# Nanobody mutations at the surface of a MazF protein

The surface covered by this nanobody, on a putative MazF endoribonuclease from Actinomycetes, combined a helical face, neighboring strands and several loops. All structures and outcomes here were predictions from modeled interfaces, not measurements.

Target sequence: MNRGELWTVTGGVYAAKPRPAIIIQDDLFAETDSVVVIPLTTTVTDTPISRVAVPNDETTKITEPSFAMIDKITTVRRSNLGARIGRAPTALLADIERSLMVFLGLAR

Starting nanobody: EVQLVESGGGLVQAGGSLRLSCAASGFTFSDNTMGWYRQAPGKQRVVVASIFYQGNLSYSNSVKGRFTISRDNAKNTVYLQMNSLKPEDTAVYYCAKLPGGAYSTLRDLWTYWGQGTQVTVSS

Predicted structure:
């Protein structure tokens, strides 16, 4: 379960409808019971903020174009990560990192 | 200010083709990911295709193999070539400037939309 990997999140609120999520936690913290993730959605809003486009390609292996929901960054138990789907490209991780810094007020 | 102006919509017979264009201004076009979205009556707006600032392409499965997104950075224009059109492709098509480009600020975290252009595919 490494930074930049896409996994299904299962259990809890996701038990009936698993969602893809990107692991954003640094690999140096691999011993935590929970891991920090950013969930994906296919839902489009008219004026979204904190949404980073995620391509459906050979690297991500998601089925439809999606968006990383920066404002929904959360923790999940490692036991609730189901299957590894794919991986976020380096450029996508950079976009997510910049968006997190802006969203959290760290880019000042 | 960001401006996106779509053109090329219209009425077409099933199996036909259309080419949509979106003229963009008010931002550094080549640094930004662009997309085409569509909204059918009574349905939510969905992604059709995206062209990322690095050149990567993304297509919804419903259009893959039939539609082609492209851009001309010299003309600040993104295109959608739509072939083998089906009645199910009937929708308002929107051009979009997507967030998360090469040099992001707070205002670059918003999606910006054009006015939309109607595509109607008759059976």

Numbering ran sequentially along each chain, without an antibody scheme. The target's helical face included A91, L92, D95, R98 and V102, its strands A53 and F67, and its loops V44, P48, P55 to D57 and T63 to P65. At the start, the binder's CDR2 loop reached from target P55 and N56 to the helix, CDR3 met target P48, R98 and V102, and framework residues covered target V44, T63 to P65 and F67.

Each round tested one binder mutation against the parent sequence, meaning the best design up to that point.

1. W to F at position 110, in CDR3, ranked higher. The smaller ring still rested against target P48, while the backbone of binder G101 lost its hydrogen bond to target R98. These contacts did not explain the gain, though they suggested that the full indole was unnecessary. F110 was carried forward.

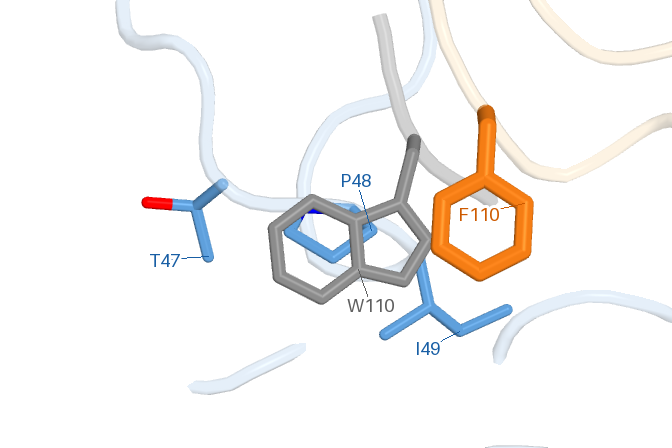
W to F at position 110 near target T47, P48 and I49, with the old side chain gray, the new one orange and target residues blue. Each close-up shows one of several predicted models, with close polar atoms joined by dashes; the text counts only contacts that most of the models share.

2. G to R at position 100, in CDR3, was predicted to be severely damaging. Glycine had only grazed target D95, and although arginine can pair with aspartate, the variant could not be placed reliably on the target. The loop may have needed glycine's small size or backbone freedom.

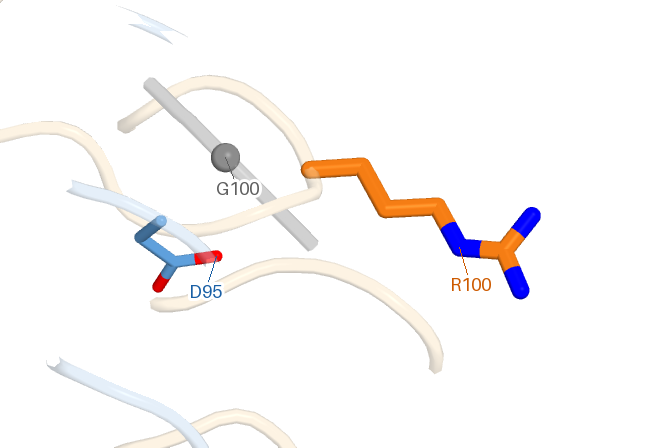
G to R at position 100 near target D95, with the variant laid onto the parent's pose.

3. S to L at position 104, in CDR3, ranked lower. Both side chains lay against target R98, and binder G101 even regained its hydrogen bond to that residue. The contacts left the decline unexplained, although a greasy leucine may have suited these charged surroundings less than serine.

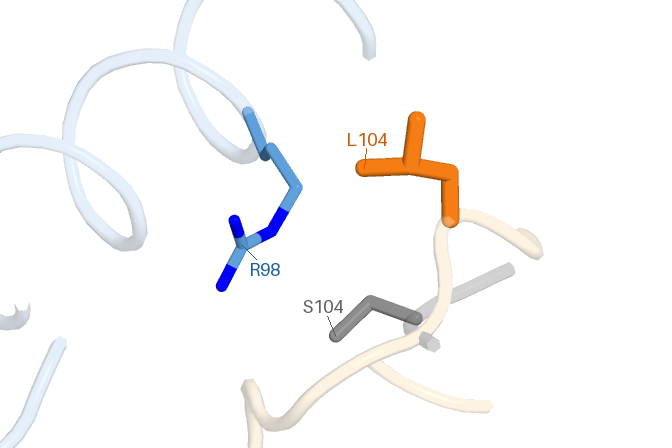
S to L at position 104 beside target R98, with the parent laid onto the new pose.

4. S to G at position 58, in CDR2, was predicted to be very harmful. Serine had sat against target P55 and made hydrogen bonds to both the backbone and side chain of target N56. Glycine offered no hydroxyl, and no dependable complex emerged, suggesting that this small polar residue was an anchor.

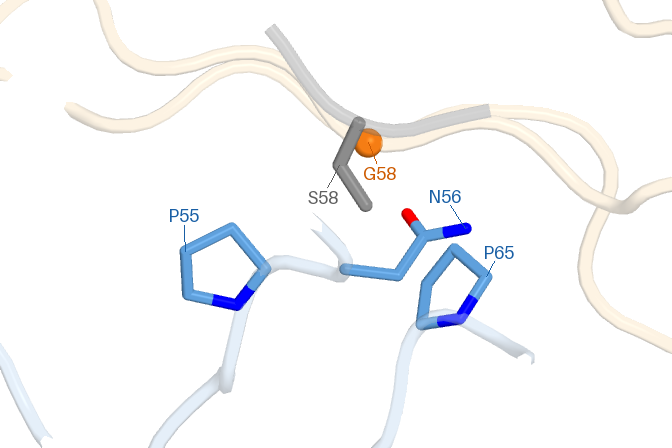
S to G at position 58, with target P55, N56 and P65.

5. F to Y at position 52, in CDR2, ranked far lower. Phenylalanine had covered the nonpolar side chains of target A53 and P55, whereas tyrosine left the binder's placement uncertain. The added hydroxyl probably lacked room or a hydrogen-bonding partner there.

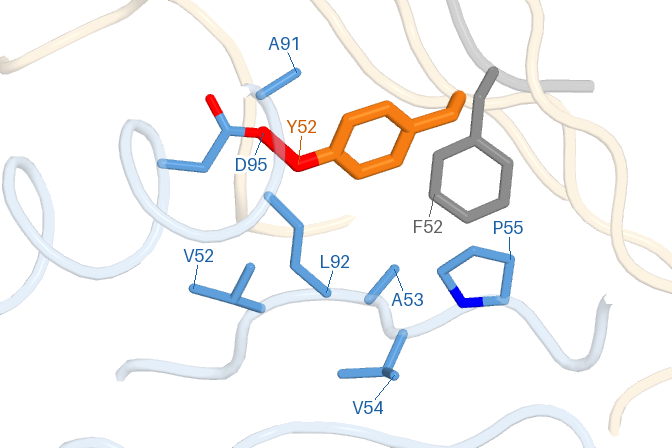
F to Y at position 52 among target V52, A53, V54, P55, A91, L92 and D95.

6. L to P at position 109, in CDR3, was predicted to be damaging. Leucine had touched target I49 and V102, while proline met P48 instead. Binder L98 gained contact with target F67, but binder V47, Q54 and N61 lost interactions with target F67, A91 and E64, respectively. Proline's short, constrained ring may have reshaped the loop and shifted the wider interface.

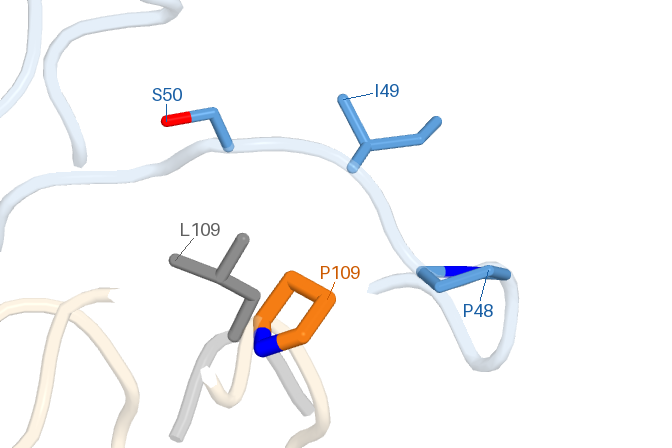
L to P at position 109 near target P48, I49 and S50, with the parent laid onto the new pose.

7. N to S at position 56, in the binder's CDR2, was predicted to be helpful. Asparagine had brushed target D57, and serine lightly touched both P55 and D57. The hydrogen bond from binder G101 to target R98 returned, although it had not tracked with improvement in rounds 1 and 3. Perhaps the shorter side chain simply fitted more easily. S56 joined F110 in the parent sequence.

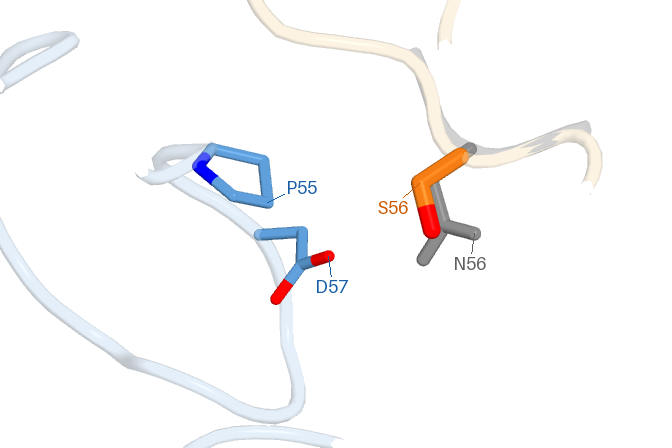
N to S at position 56 of the binder, beside target P55 and D57.

8. G to P at position 101, in CDR3, ranked much lower. The backbone hydrogen bond to target R98 survived, binder L98 gained contact with target F67, and binder Q54 lost its contact with target A91. These modest changes hardly explained so large a drop, which may have reflected strain from putting a rigid residue in place of a flexible one.

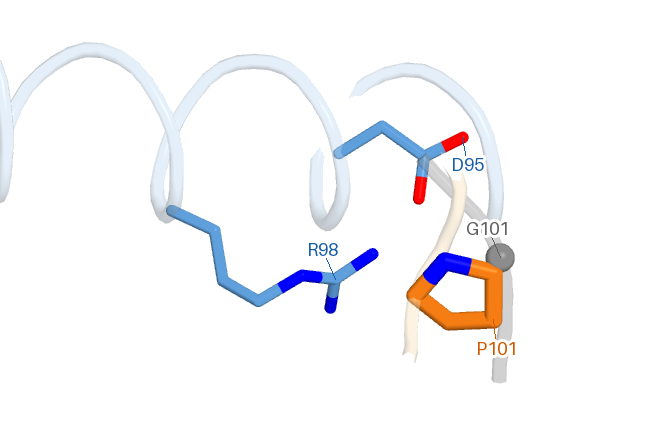
G to P at position 101, with target D95 and R98.

9. S to V at position 58 was predicted to be strongly damaging. Valine's branched, nonpolar side chain could not reproduce serine's hydrogen bonding to target N56, and the variant had no trustworthy placement. Together with round 4, this pointed to a need for a compact residue bearing a hydroxyl.

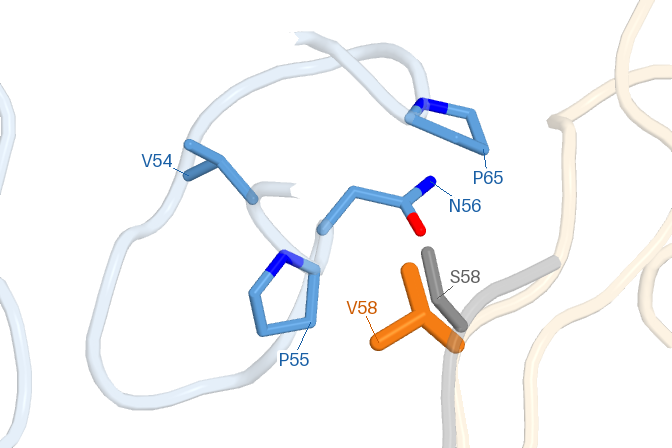
S to V at position 58 near target V54, P55, N56 and P65, with the variant laid onto the parent's pose.

10. With F to M at position 52, the design ranked far lower. The ring that had rested on target A53 and P55 was gone, and the complex could not be modeled with confidence. Since methionine is also nonpolar, the site seemed to require phenylalanine's flat, rigid shape as well.

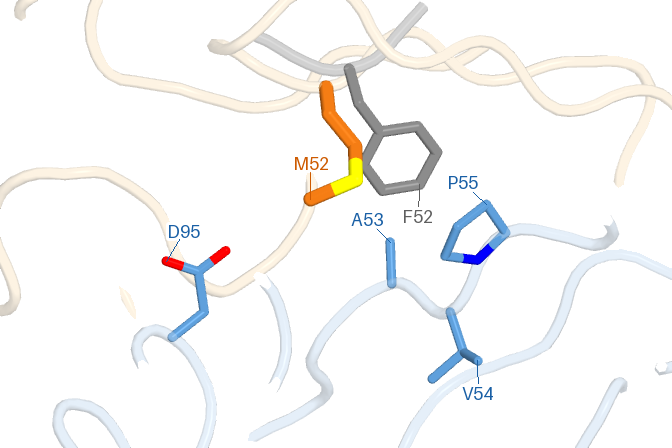
F to M at position 52, with target A53, V54, P55 and D95.

11. F to L at position 110 was predicted to be harmful. In this parent sequence, phenylalanine only skimmed target P48, and leucine made fuller contact with it. Closer packing thus did not account for the ranking, and an aromatic ring may have better supported the shape of CDR3.

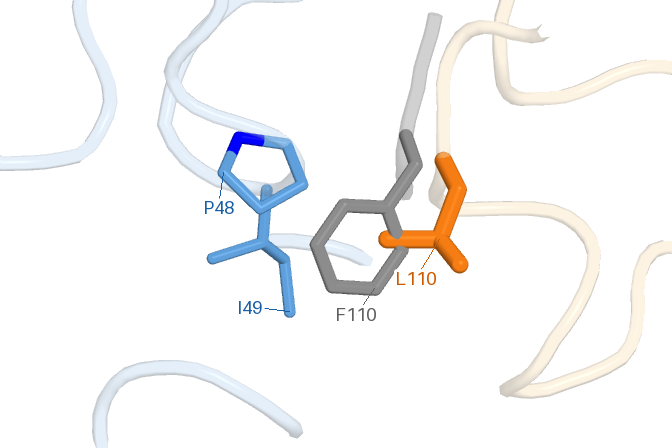
F to L at position 110 beside target P48 and I49.

12. F to Y at position 110 was predicted to be tolerated, ranking about level with the parent sequence. Tyrosine leaned on target P48, which phenylalanine had only grazed. The site appeared to prefer a single aromatic ring and, unlike position 52, to accept a hydroxyl. F110 stayed.

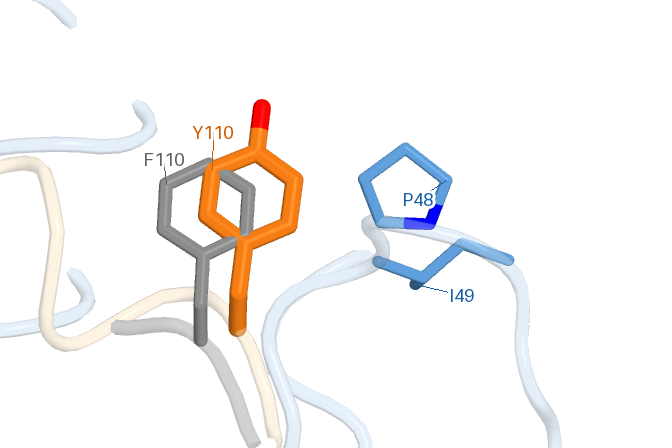
F to Y at position 110 beside target P48 and I49.

13. Y to L at position 59, in CDR2, ranked lower. Its hydrogen bond to target N56 came from the binder's backbone and persisted, while binder Y53 gained a hydrogen bond to target R98. Nothing in these contacts explained the decline.

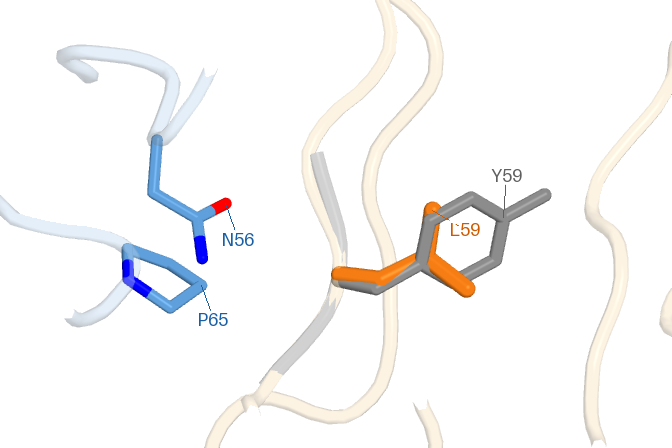
Y to L at position 59, with target N56 and P65.

14. F to Y at position 52, now in the parent sequence carrying S56, was again predicted to be very harmful. As in round 5, packing against target A53 and P55 gave way to an uncertain placement. The nearby serine had apparently made the hydroxyl no easier to accommodate.

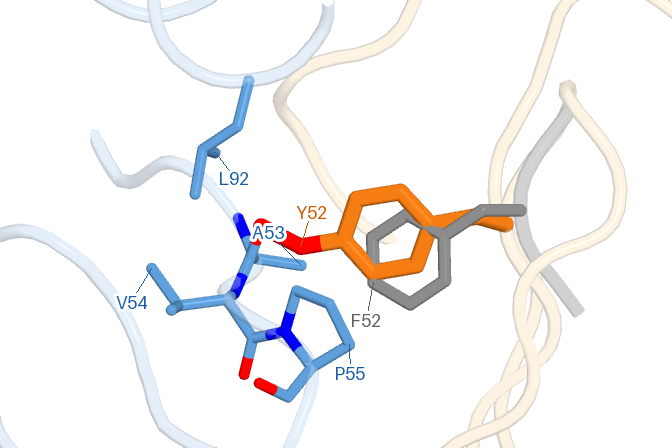
F to Y at position 52 among target A53, V54, P55 and L92.

15. Q to Y at position 54, in CDR2, was predicted to be highly advantageous. Glutamine had contacted only target A91, whereas tyrosine spread across P89, A91 and L92. Binder Y53 also gained packing against target A91, and binder S56 settled onto target P55 and formed a hydrogen bond to D57. The broad ring likely suited this nonpolar patch and helped seat the rest of CDR2. Y54 entered the parent sequence.

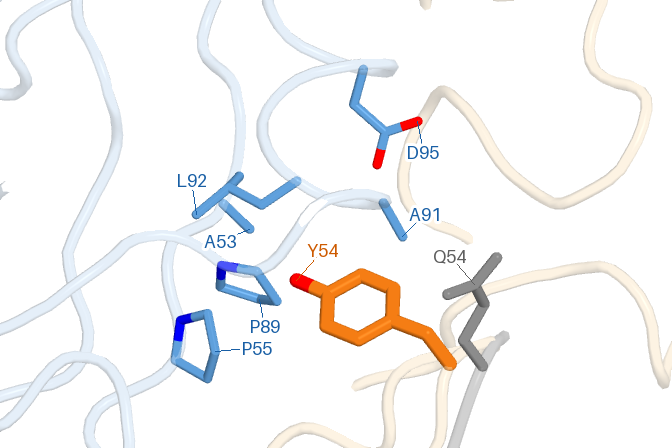
Q to Y at position 54 among target A53, P55, P89, A91, L92 and D95.

16. Y to M at position 59 was predicted to be harmless, with little change in rank. Methionine preserved the backbone hydrogen bond to target N56, an interaction that needed no aromatic ring. Without a clear gain, Y59 was retained.

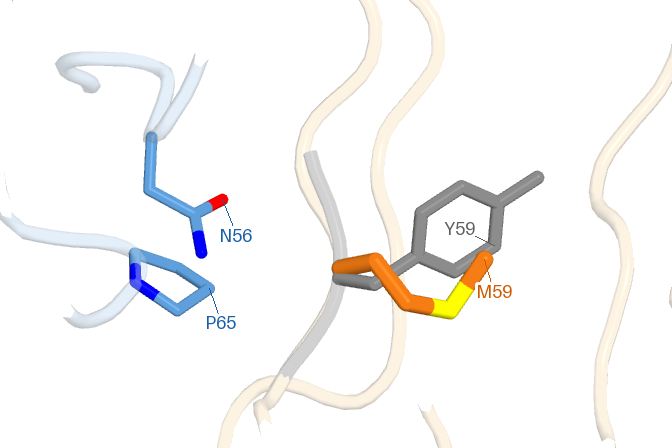
Y to M at position 59, with target N56 and P65.

17. Y to L at position 59, this time alongside Y54, ranked about the same as the parent sequence and was not kept. The backbone bond to target N56 held, and binder S58 gained contact with target P65. The contrast with round 13 suggested that a mutation's cost depended on its background, perhaps because a better seated CDR2 relied less on Y59.

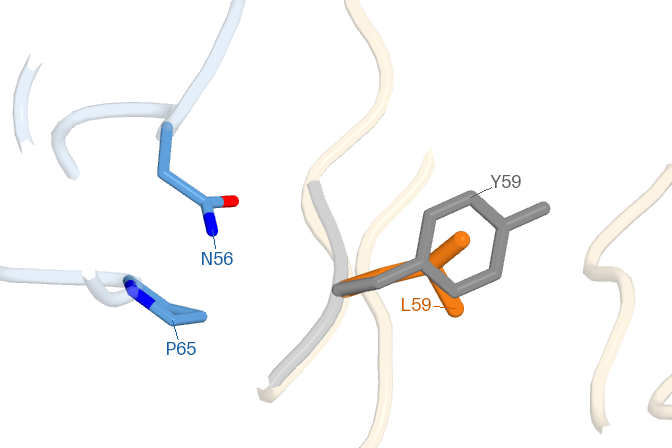
Y to L at position 59 near target N56 and P65.

The best design overall came from round 15. It combined W to F at position 110, N to S at position 56 and Q to Y at position 54, ranked far higher than the start, and had a confidently predicted interface.

Final nanobody: EVQLVESGGGLVQAGGSLRLSCAASGFTFSDNTMGWYRQAPGKQRVVVASIFYYGSLSYSNSVKGRFTISRDNAKNTVYLQMNSLKPEDTAVYYCAKLPGGAYSTLRDLFTYWGQGTQVTVSS

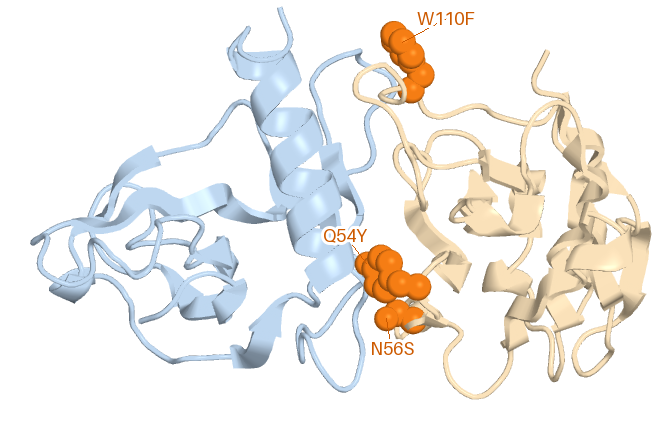
The final complex, with the target pale blue, the binder pale orange and the side chains that differ from the start as orange spheres.

The predictions favored an interface built around CDR2. They called for phenylalanine at binder position 52 against target A53 and P55, and serine at 58 to hydrogen bond with target N56. They also preferred a broad tyrosine at 54 over target P89, A91 and L92, and a small, polar serine at 56 beside target D57. Position 59 bonded through its backbone and accepted methionine or leucine with Y54 present.

In CDR3, the predictions favored glycines at 100 and 101, serine at 104, leucine at 109 against target V102, and a single aromatic ring at 110, despite its slight contact with the target. Several untested binder residues completed the modeled interface: Y53 bonded to target D95, N61 bonded to target T63 and E64, L106 met target V102 and A107, and Y37 and V47 together covered target V44, P65 and F67.

The mutations to avoid most, by these predictions, were tyrosine or methionine at 52, glycine or valine at 58, arginine at 100 and proline at 101. Proline at 109 and leucine at 104 or 110 carried smaller but clear penalties. Overall, the modeled target favored well-fitted aromatic rings on its nonpolar patches and small hydrogen-bonding side chains along its loop from P55 to D57.